# Fitting a nanobody to a helix and a strand of an acetyltransferase

A site where a helix lies beside a β-strand poses a mixed chemical problem. Aromatic and aliphatic side chains offer surface to bury, while backbone groups and polar side chains need partners to replace the water they lose. Here such a site belonged to a ribosomal-protein-alanine N-acetyltransferase from Bacillales, and the binder was a nanobody (VHH).

Target sequence: MRTTDLDRIQEIERASFTVPWSRNAFYGELADNHFARYIVAQRGDLVVGYAGMWLILDEAHITNIAVHPEARRQHVGETLLRYAMAYARSQGAMRMTLEVRVSNAPAQHLYRKLGFTAKGVRRGYYTDNHEDAIIMWAELGQFDGRIDPDEEAGAAAQGDAVPGAGGEKSAEDRRGGRRPGDAGEV

Starting nanobody: EVQLVESGGGLVQPGGSLRLSCAASGRAYSIFDMAWYRQAPGKGRELVAGINLLGDTLYADSVKGRFTISRDNAKNTLYLQMNSLRPEDTAVYYCAATTTANIDFTRLSFRDFDYWGQGTLVTVSS

Folding the sequences together gives this model.
């Protein structure tokens, strides 16, 4: 993601989130955060989606994932997340985490398809409607960057979430009132 | 930035094999898609094969079944195994890389690549 992408990124952000990140928040991530990694998805010369993460030790923490409404339901969100997972693994991450709205069944289905399992709940996590977040984790040790039914790194993971117990991450201090993992439609 | 250095070019007889390598250095951790391009004397630069970070591949029709692209993401190294070489495969072979994810991977253009190597010459001659 380059500063020249920011106008298009803000369009996607406004279309995807009720509390969109500001241009300055994105600029701060690109300029000042050593742990931040932001990728853009292009179709020809057009940016159609983006994903962001923080790489901290052996963990990757998704901060954003969003697809432009005109490009949704065309596997762009799935491709973005696969790229993000392959990238994180290539950087030495062993596992990835995200937060997702309990009401966002399509995103939860996608994340389970890619090996994420629920590990906890953060009550009232989303500031717009006080909706709970599901905390999900995936193991990256066996992810090879392809869709292979033998990618079972997370398959043995116990899917039982312990409310308020495990996997909590504080990331909202870098975002203007919006929390990481508030993904738009994929 | 990203630096790309090709190796493994040389002179080979028709029907022979070569393996090209491309070492990426500098900020190579930001590379997503990679490709081999070639340029024959008096011709434009053409795609030979591409590979993305997910391991998806594509090939020019002229090399399908003869050439195999691969990458080692941990080493940031790109390979091209060239088998059953023909005189028309004679060209300078270029390594290319980009730091953006291309959703439409099946339609790679040379304009999609930000970084290029210096090239390695392959000559197929009896």
């Amino acid at each position: 993601m380059r500063t020249t992408d920011l106008d298009r990124i803000q369009e996607i952000e406004r279309a995807s989130f009720t509390v969109p990140w500001s241009r300055n928040a994105f600029y701060g991530e690109l300029a000042d955060n050593h742990f931040a990694r932001y990728i853009v998805a292009q179709r020809g010369d057009l940016v159609v989606g983006y994903a962001g993460m923080w790489l901290i030790l052996d963990e990757a923490h998704i901060t954003n994932i969003a697809v432009h409404p005109e490009a949704r339901r065309q596997h762009v969100g799935e491709t973005l997340l696969r790229y993000a997972m392959a990238y994180a693994r290539s950087q030495g991450a062993m596992r990835m985490t995200l937060e997702v709205r309990v009401s966002n069944a399509p995103a939860q289905h996608l994340y389970r398809k890619l090996g994420f399992t629920a590990k906890g709940v953060r009550r009232g996590y989303y500031t717009d409607n006080h909706e709970d977040a599901i905390i999900m984790w995936a193991e990256l040790g066996q992810f090879d960057g392809r869709i292979d039914p033998d990618e079972e790194a997370g398959a043995a993971a116990q899917g039982d979430a312990v409310p308020g117990a495990g996997g909590e991450k504080s990331a909202e201090d870098r975002r203007g009132g919006r929390r990481p993992g508030d993904a738009g439609e994929v | 930035e990203v630096q790309l250095v090709e190796s493994g070019g040389g002179l080979v007889q028709p029907g022979g094999s070569l393996r090209l390598s491309c070492a990426a250095s500098g900020r190579a951790y930001s590379i997503f898609d990679m490709a081999w391009y070639r340029q024959a004397p008096g011709k434009g630069r053409e795609l030979v094969a591409g590979i993305n970070l997910l391991g998806d591949t594509l090939y020019a029709d002229s090399v399908k079944g003869r050439f195999t692209i691969s990458r080692d993401n941990a080493k940031n190294t790109l390979y091209l195994q060239m088998n059953s070489l023909r005189p028309e495969d004679t060209a300078v072979y270029y390594c290319a890389a980009t730091t953006t994810a291309n959703i439409d991977f099946t339609r790679l253009s040379f304009r999609d690549f930000d970084y290029w190597g210096q090239g390695t010459l392959v000559t197929v001659s009896s």

Residues are numbered sequentially along each chain, without an antibody numbering scheme. All structures and changes in binding were computed, and none was checked by experiment.

In the starting model, the nanobody's CDR1 and CDR2 loops gathered around Tyr83 and Tyr87 on the target helix, while CDR3 ran along the strand carrying target Val40 and Gln42. Each variant added one mutation to the best design so far and was compared with that design.

## 1. Thr57→Ala

Thr57→Ala, in CDR2, left computed binding about the same. Threonine had no lasting contact with the target, whereas alanine lay against target Pro149. The nanobody also shifted: among other changes, its Thr100 traded a hydrogen bond to target Gln42 for one to target Arg2. The gains and losses may have cancelled, and Thr57 was kept.

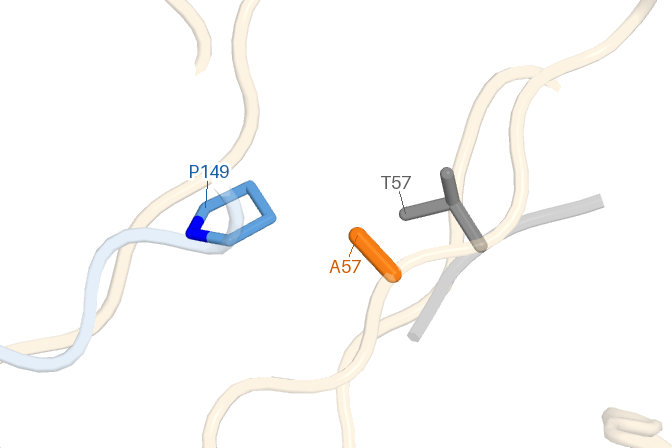
Thr57→Ala near target Pro149, with the old side chain in gray, the new one in orange and the target in blue. Dashes in these pictures mark polar contacts in a single prediction; the description keeps to bonds found in a majority of the models.

## 2. Asn102→Leu

In CDR3, Asn102→Leu gave a large predicted gain. Both side chains only grazed target Gln42 and Tyr83, so their own contacts did not explain it. The nanobody settled differently, however, bringing its Asp33 against target Tyr83, its Thr57 against target Pro149, and its Arg71 into a backbone hydrogen bond with target Ile147. The benefit may therefore have been indirect. Leu102 was carried forward.

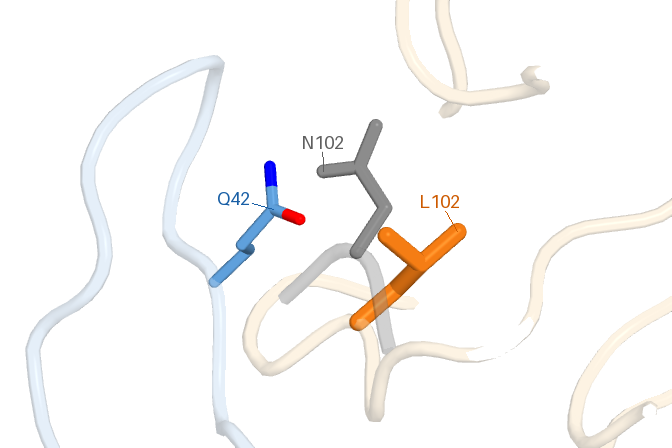
Asn102→Leu, shown with target Gln42.

## 3. Asn52→Met

Computed binding went down sharply with Asn52→Met in CDR2. Asparagine had rested against target Tyr83 and hydrogen-bonded to it. With methionine, the nanobody could not be placed reliably, leaving no new contacts to interpret. A longer, nonpolar side chain may fit poorly beside this tyrosine. Asn52 stayed.

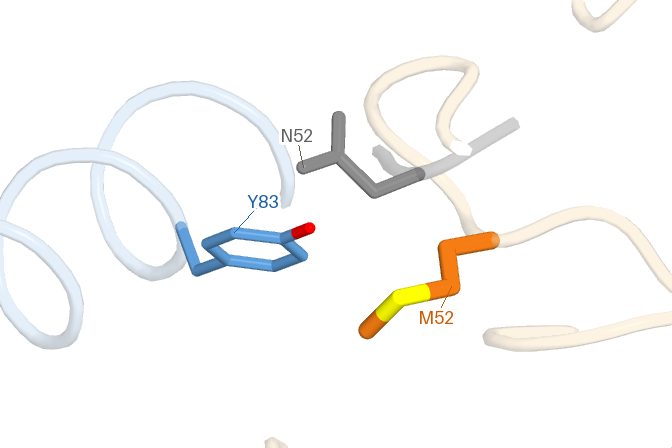
Asn52→Met, shown with target Tyr83.

## 4. Ile103→Tyr

The CDR3 variant Ile103→Tyr was expected to be a much weaker binder. Isoleucine had bridged the target's strand and helix, touching Ala41, Gln42, Val76 and Thr79 while its backbone hydrogen-bonded to that of Gln42. Tyrosine yielded no trustworthy model of the complex. Its ring was probably too large for that space, and Ile103 was retained.

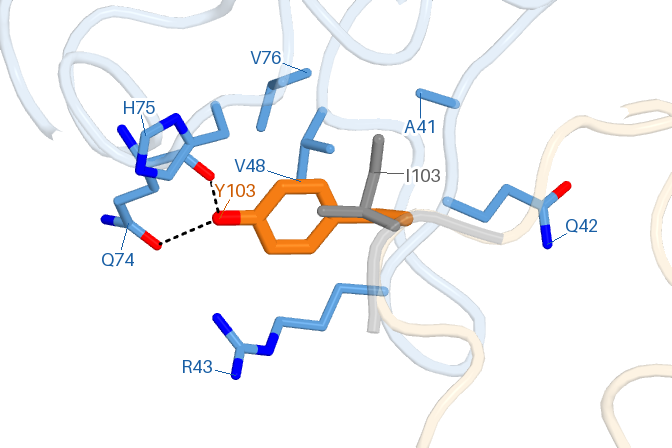
Ile103→Tyr among target residues including Ala41, Gln42, Arg43 and Val76.

## 5. Asp104→Trp

The predicted effect of Asp104→Trp, also in CDR3, was strongly negative. Aspartate had lain against target Arg43 and formed a salt bridge with it, whereas tryptophan merely brushed target Gln42. Nanobody Ile103 also lost its packing against target Gln42 and Val76, as did nanobody Asp33 against target Tyr83. The bulky, neutral ring apparently both removed a charge pair and unsettled other contacts, so Asp104 remained.

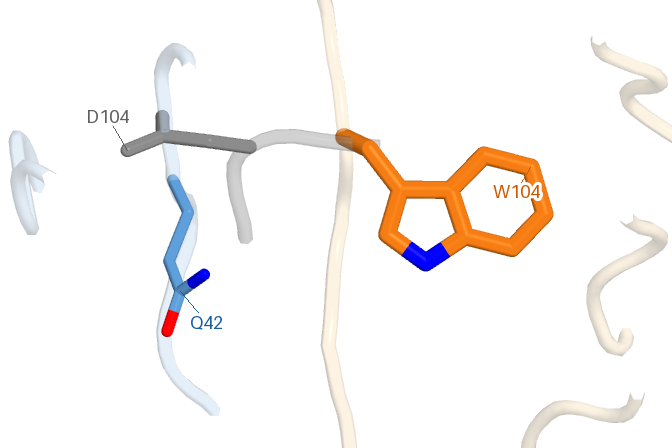
Asp104→Trp near target Gln42, with the previous nanobody superimposed on the new pose.

## 6. Phe32→Pro

Phe32→Pro, in CDR1, brought a large predicted loss. Phenylalanine had covered a hydrophobic patch formed by target Ile39, Tyr83 and Tyr87, and the proline variant had no dependable placement. Proline has little reach and restricts the backbone, either of which could have spoiled the fit. The mutation was dropped.

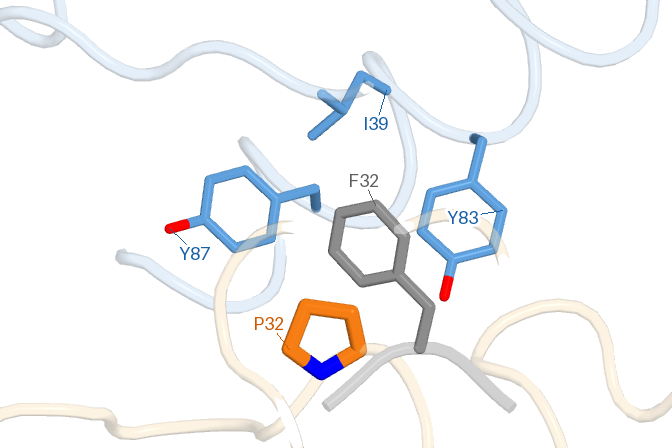
Phe32→Pro, shown with target Ile39, Tyr83 and Tyr87.

## 7. Phe32→Ile

Phe32→Ile, at the same position, brought a large predicted gain. Isoleucine touched the same target residues as phenylalanine: Ile39, Tyr83 and Tyr87. Elsewhere, nanobody Leu54 reached target Gly145, while nanobody Thr57 and Arg71 let go of target Pro149 and Ile147, respectively. Since position 32 kept its partners, shape is a plausible explanation: a compact, branched side chain may nestle against the tyrosines better than a flat ring. This variant became the best design so far.

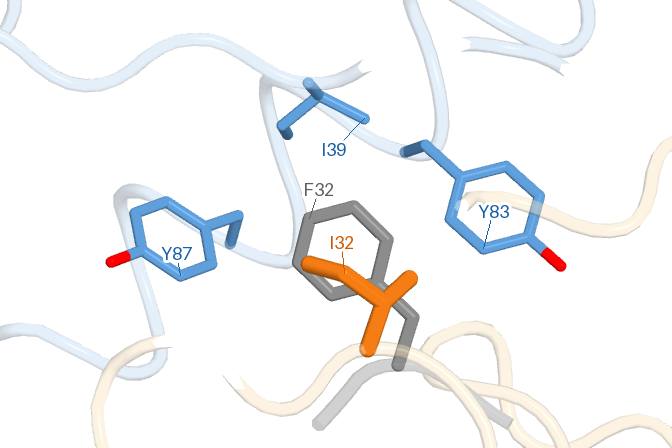
Phe32→Ile, shown with target Ile39, Tyr83 and Tyr87.

## 8. Asn52→Ile

With Asn52→Ile in CDR2, computed binding went down. Both residues packed against target Tyr83, and nanobody Ile103 even gained a contact with target Arg43. Asparagine's hydrogen bond to Tyr83 was already absent from the model of the best design so far, so the contacts did not account for the loss. Together with the methionine result, it suggested a preference for a small, polar residue. Asn52 was kept.

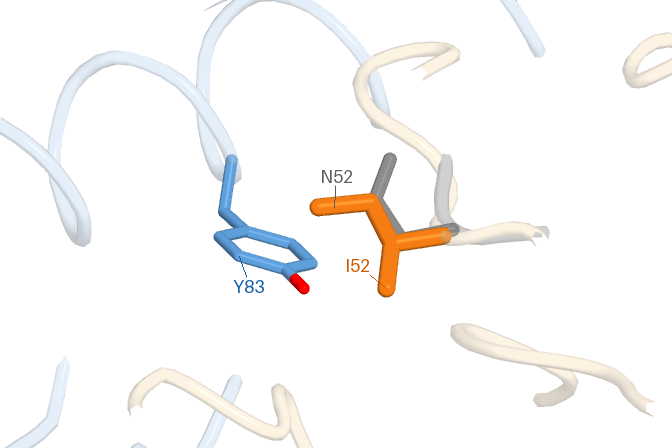
Asn52→Ile beside target Tyr83.

## 9. Ile32→Asn

Ile32→Asn, in CDR1, had a strongly negative predicted effect. Isoleucine had sat against target Ile39, Tyr83 and Tyr87, but no convincing complex emerged with asparagine. The two residues are similar in size, which pointed to polarity: an amide is costly to bury against a largely hydrophobic surface. Ile32 stayed in place.

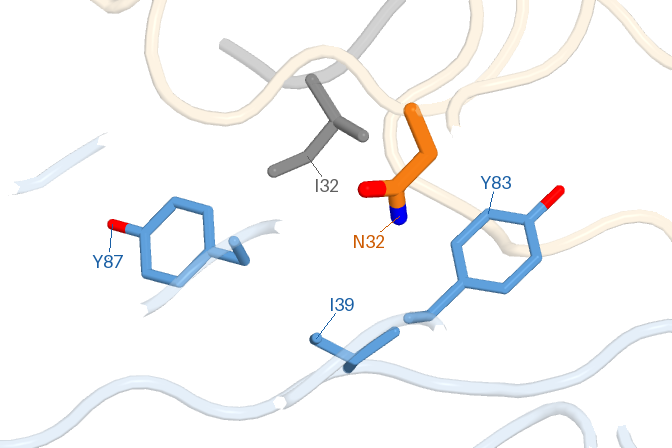
Ile32→Asn, shown with target Ile39, Tyr83 and Tyr87.

## 10. Thr100→Ser

The CDR3 variant Thr100→Ser was expected to be a stronger binder. In the best design so far, threonine only skimmed target Val40 and Gln42, whereas serine packed against Gln42 and hydrogen-bonded to it. Serine keeps threonine's hydroxyl but lacks its methyl group, which may have let the hydroxyl turn toward its partner. Ser100 was carried forward.

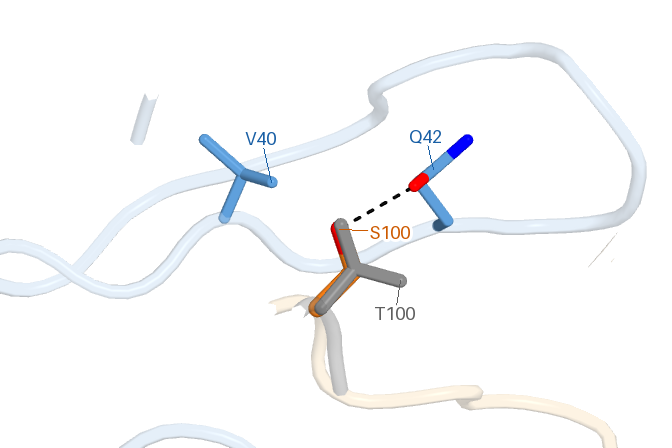
Thr100→Ser beside target Val40 and Gln42.

## 11. Asp33→Leu

A large predicted loss followed Asp33→Leu in CDR1. Aspartate had both touched target Tyr83 and hydrogen-bonded to it, while leucine left the nanobody's position uncertain. Leucine branches much as aspartate does, but its side chain cannot accept a hydrogen bond, so the polar interaction probably mattered. Asp33 was retained.

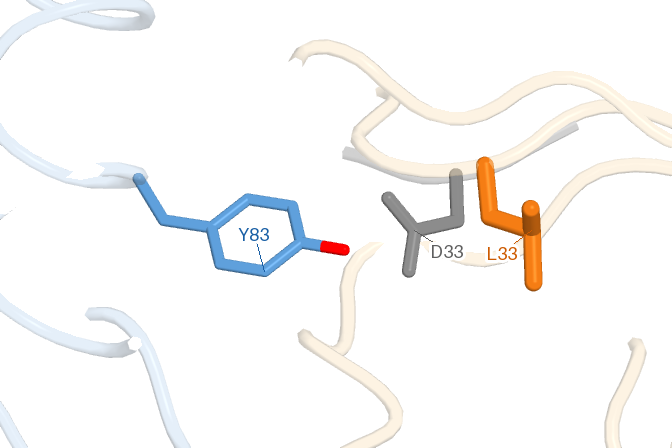
Asp33→Leu, shown with target Tyr83.

## 12. Tyr29→Phe

The predicted effect of Tyr29→Phe, in CDR1, was roughly neutral. Either ring lay against target Arg37, and the backbone hydrogen bond to target Tyr87 persisted, suggesting that the hydroxyl was dispensable. Nanobody Asn52 lost its hydrogen bond to target Tyr83, a contact that came and went between models, at no evident cost. Tyr29 was kept.

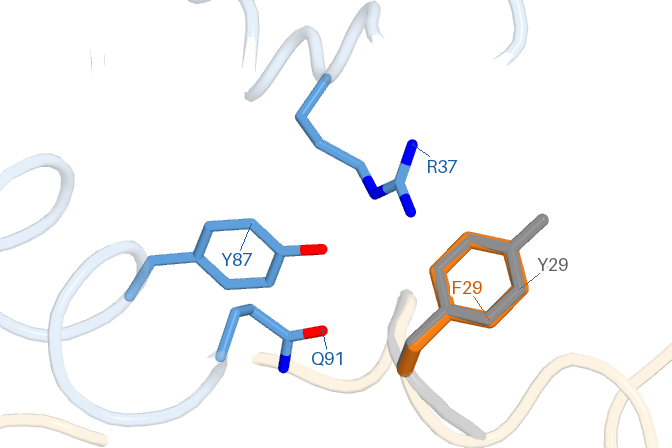
Tyr29→Phe with target Arg37, Tyr87 and Gln91.

## 13. Ala101→Lys

Ala101→Lys, in CDR3, sent computed binding far down. Alanine had paired its backbone with those of target Val40 and Gln42 and packed against target Tyr83. No reliable arrangement was found for the lysine variant. A charged amine would probably be hard to accommodate in this sheltered spot between strand and helix. Ala101 remained.

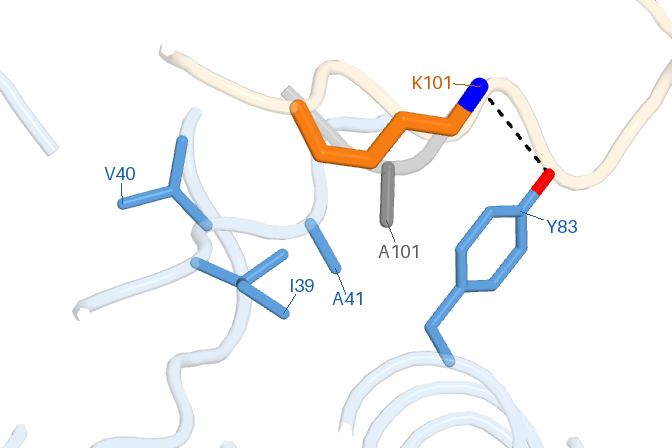
Ala101→Lys with target Ile39, Val40, Ala41 and Tyr83.

## 14. Ala101→Ile

Ala101→Ile made little difference to computed binding. Isoleucine preserved the backbone hydrogen bonds to target Val40 and Gln42 and the contact with Tyr83, and it also reached target Ile39, Ala41 and Leu80. There was evidently room for more than a methyl group, so lysine's difficulty more likely lay in its charge or length. The added contacts brought no predicted gain, however, and Ala101 was kept.

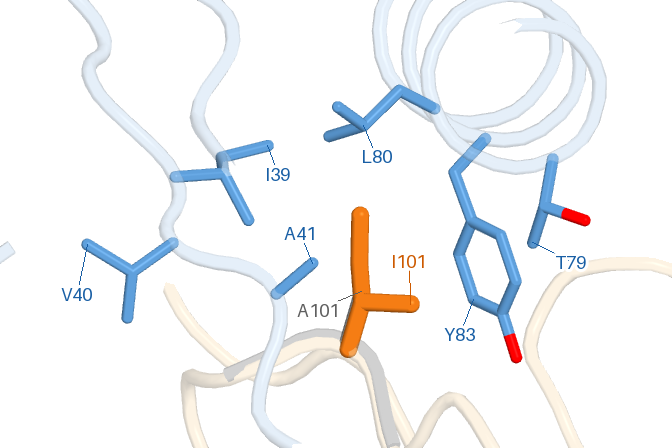
Ala101→Ile with target Ile39, Val40, Ala41, Thr79, Leu80 and Tyr83.

## 15. Asp33→Thr

The CDR1 variant Asp33→Thr was expected to be a far weaker binder. Aspartate's packing and hydrogen bond with target Tyr83 disappeared, and threonine made no consistent contact in their place. Read alongside the leucine result, this suggested that neither similar shape nor polarity was enough, and that the carboxylate's reach or charge mattered. Asp33 stayed.

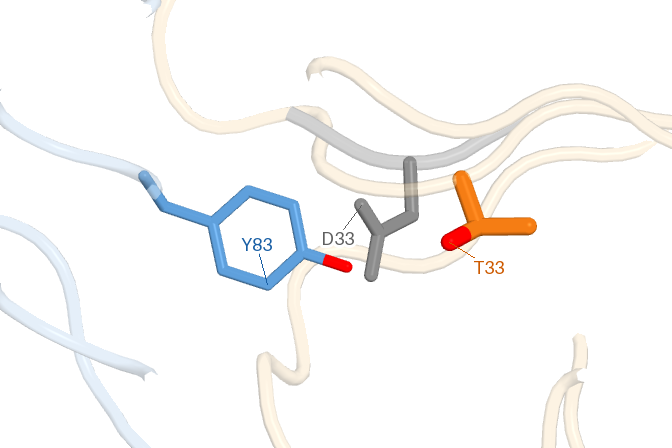
Asp33→Thr, shown with target Tyr83.

## The resulting design

The best design overall was variant 10, which combined Phe32→Ile, Thr100→Ser and Asn102→Leu. It was expected to be a much stronger binder than the starting nanobody, and its interface was modelled with confidence.

Final nanobody: EVQLVESGGGLVQPGGSLRLSCAASGRAYSIIDMAWYRQAPGKGRELVAGINLLGDTLYADSVKGRFTISRDNAKNTLYLQMNSLRPEDTAVYYCAATTSALIDFTRLSFRDFDYWGQGTLVTVSS

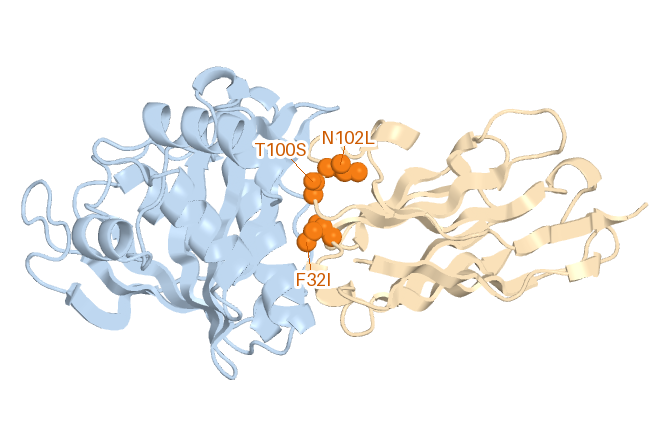
The whole final complex, with the target in pale blue, the nanobody in pale orange and the side chains that differ from the start as orange spheres.

## What this target wants from a binder

On the helix side, the predictions favored surrounding target Tyr83 with both hydrophobic and polar groups. Isoleucine was the best residue tried at nanobody position 32, covering target Ile39, Tyr83 and Tyr87, with nanobody Leu53 and Leu54 packing nearby, although those leucines were never varied. The preferred polar partners were a carboxylate at nanobody position 33 and a small amide at 52. Either tyrosine or phenylalanine served at 29.

Along the strand, the favored designs paired the backbone of nanobody residues 101 and 103 with the target's Val40 to Gln42 segment. Alanine or isoleucine suited 101, and isoleucine suited 103. Around them, the predictions preferred serine at 100 for target Gln42, aspartate at 104 for target Arg43, and leucine at 102 despite its slight direct contact.

The predictions argued against proline or asparagine at nanobody position 32, leucine or threonine at 33, larger nonpolar residues at 52, lysine at 101, and bulky aromatic rings at 103 or 104.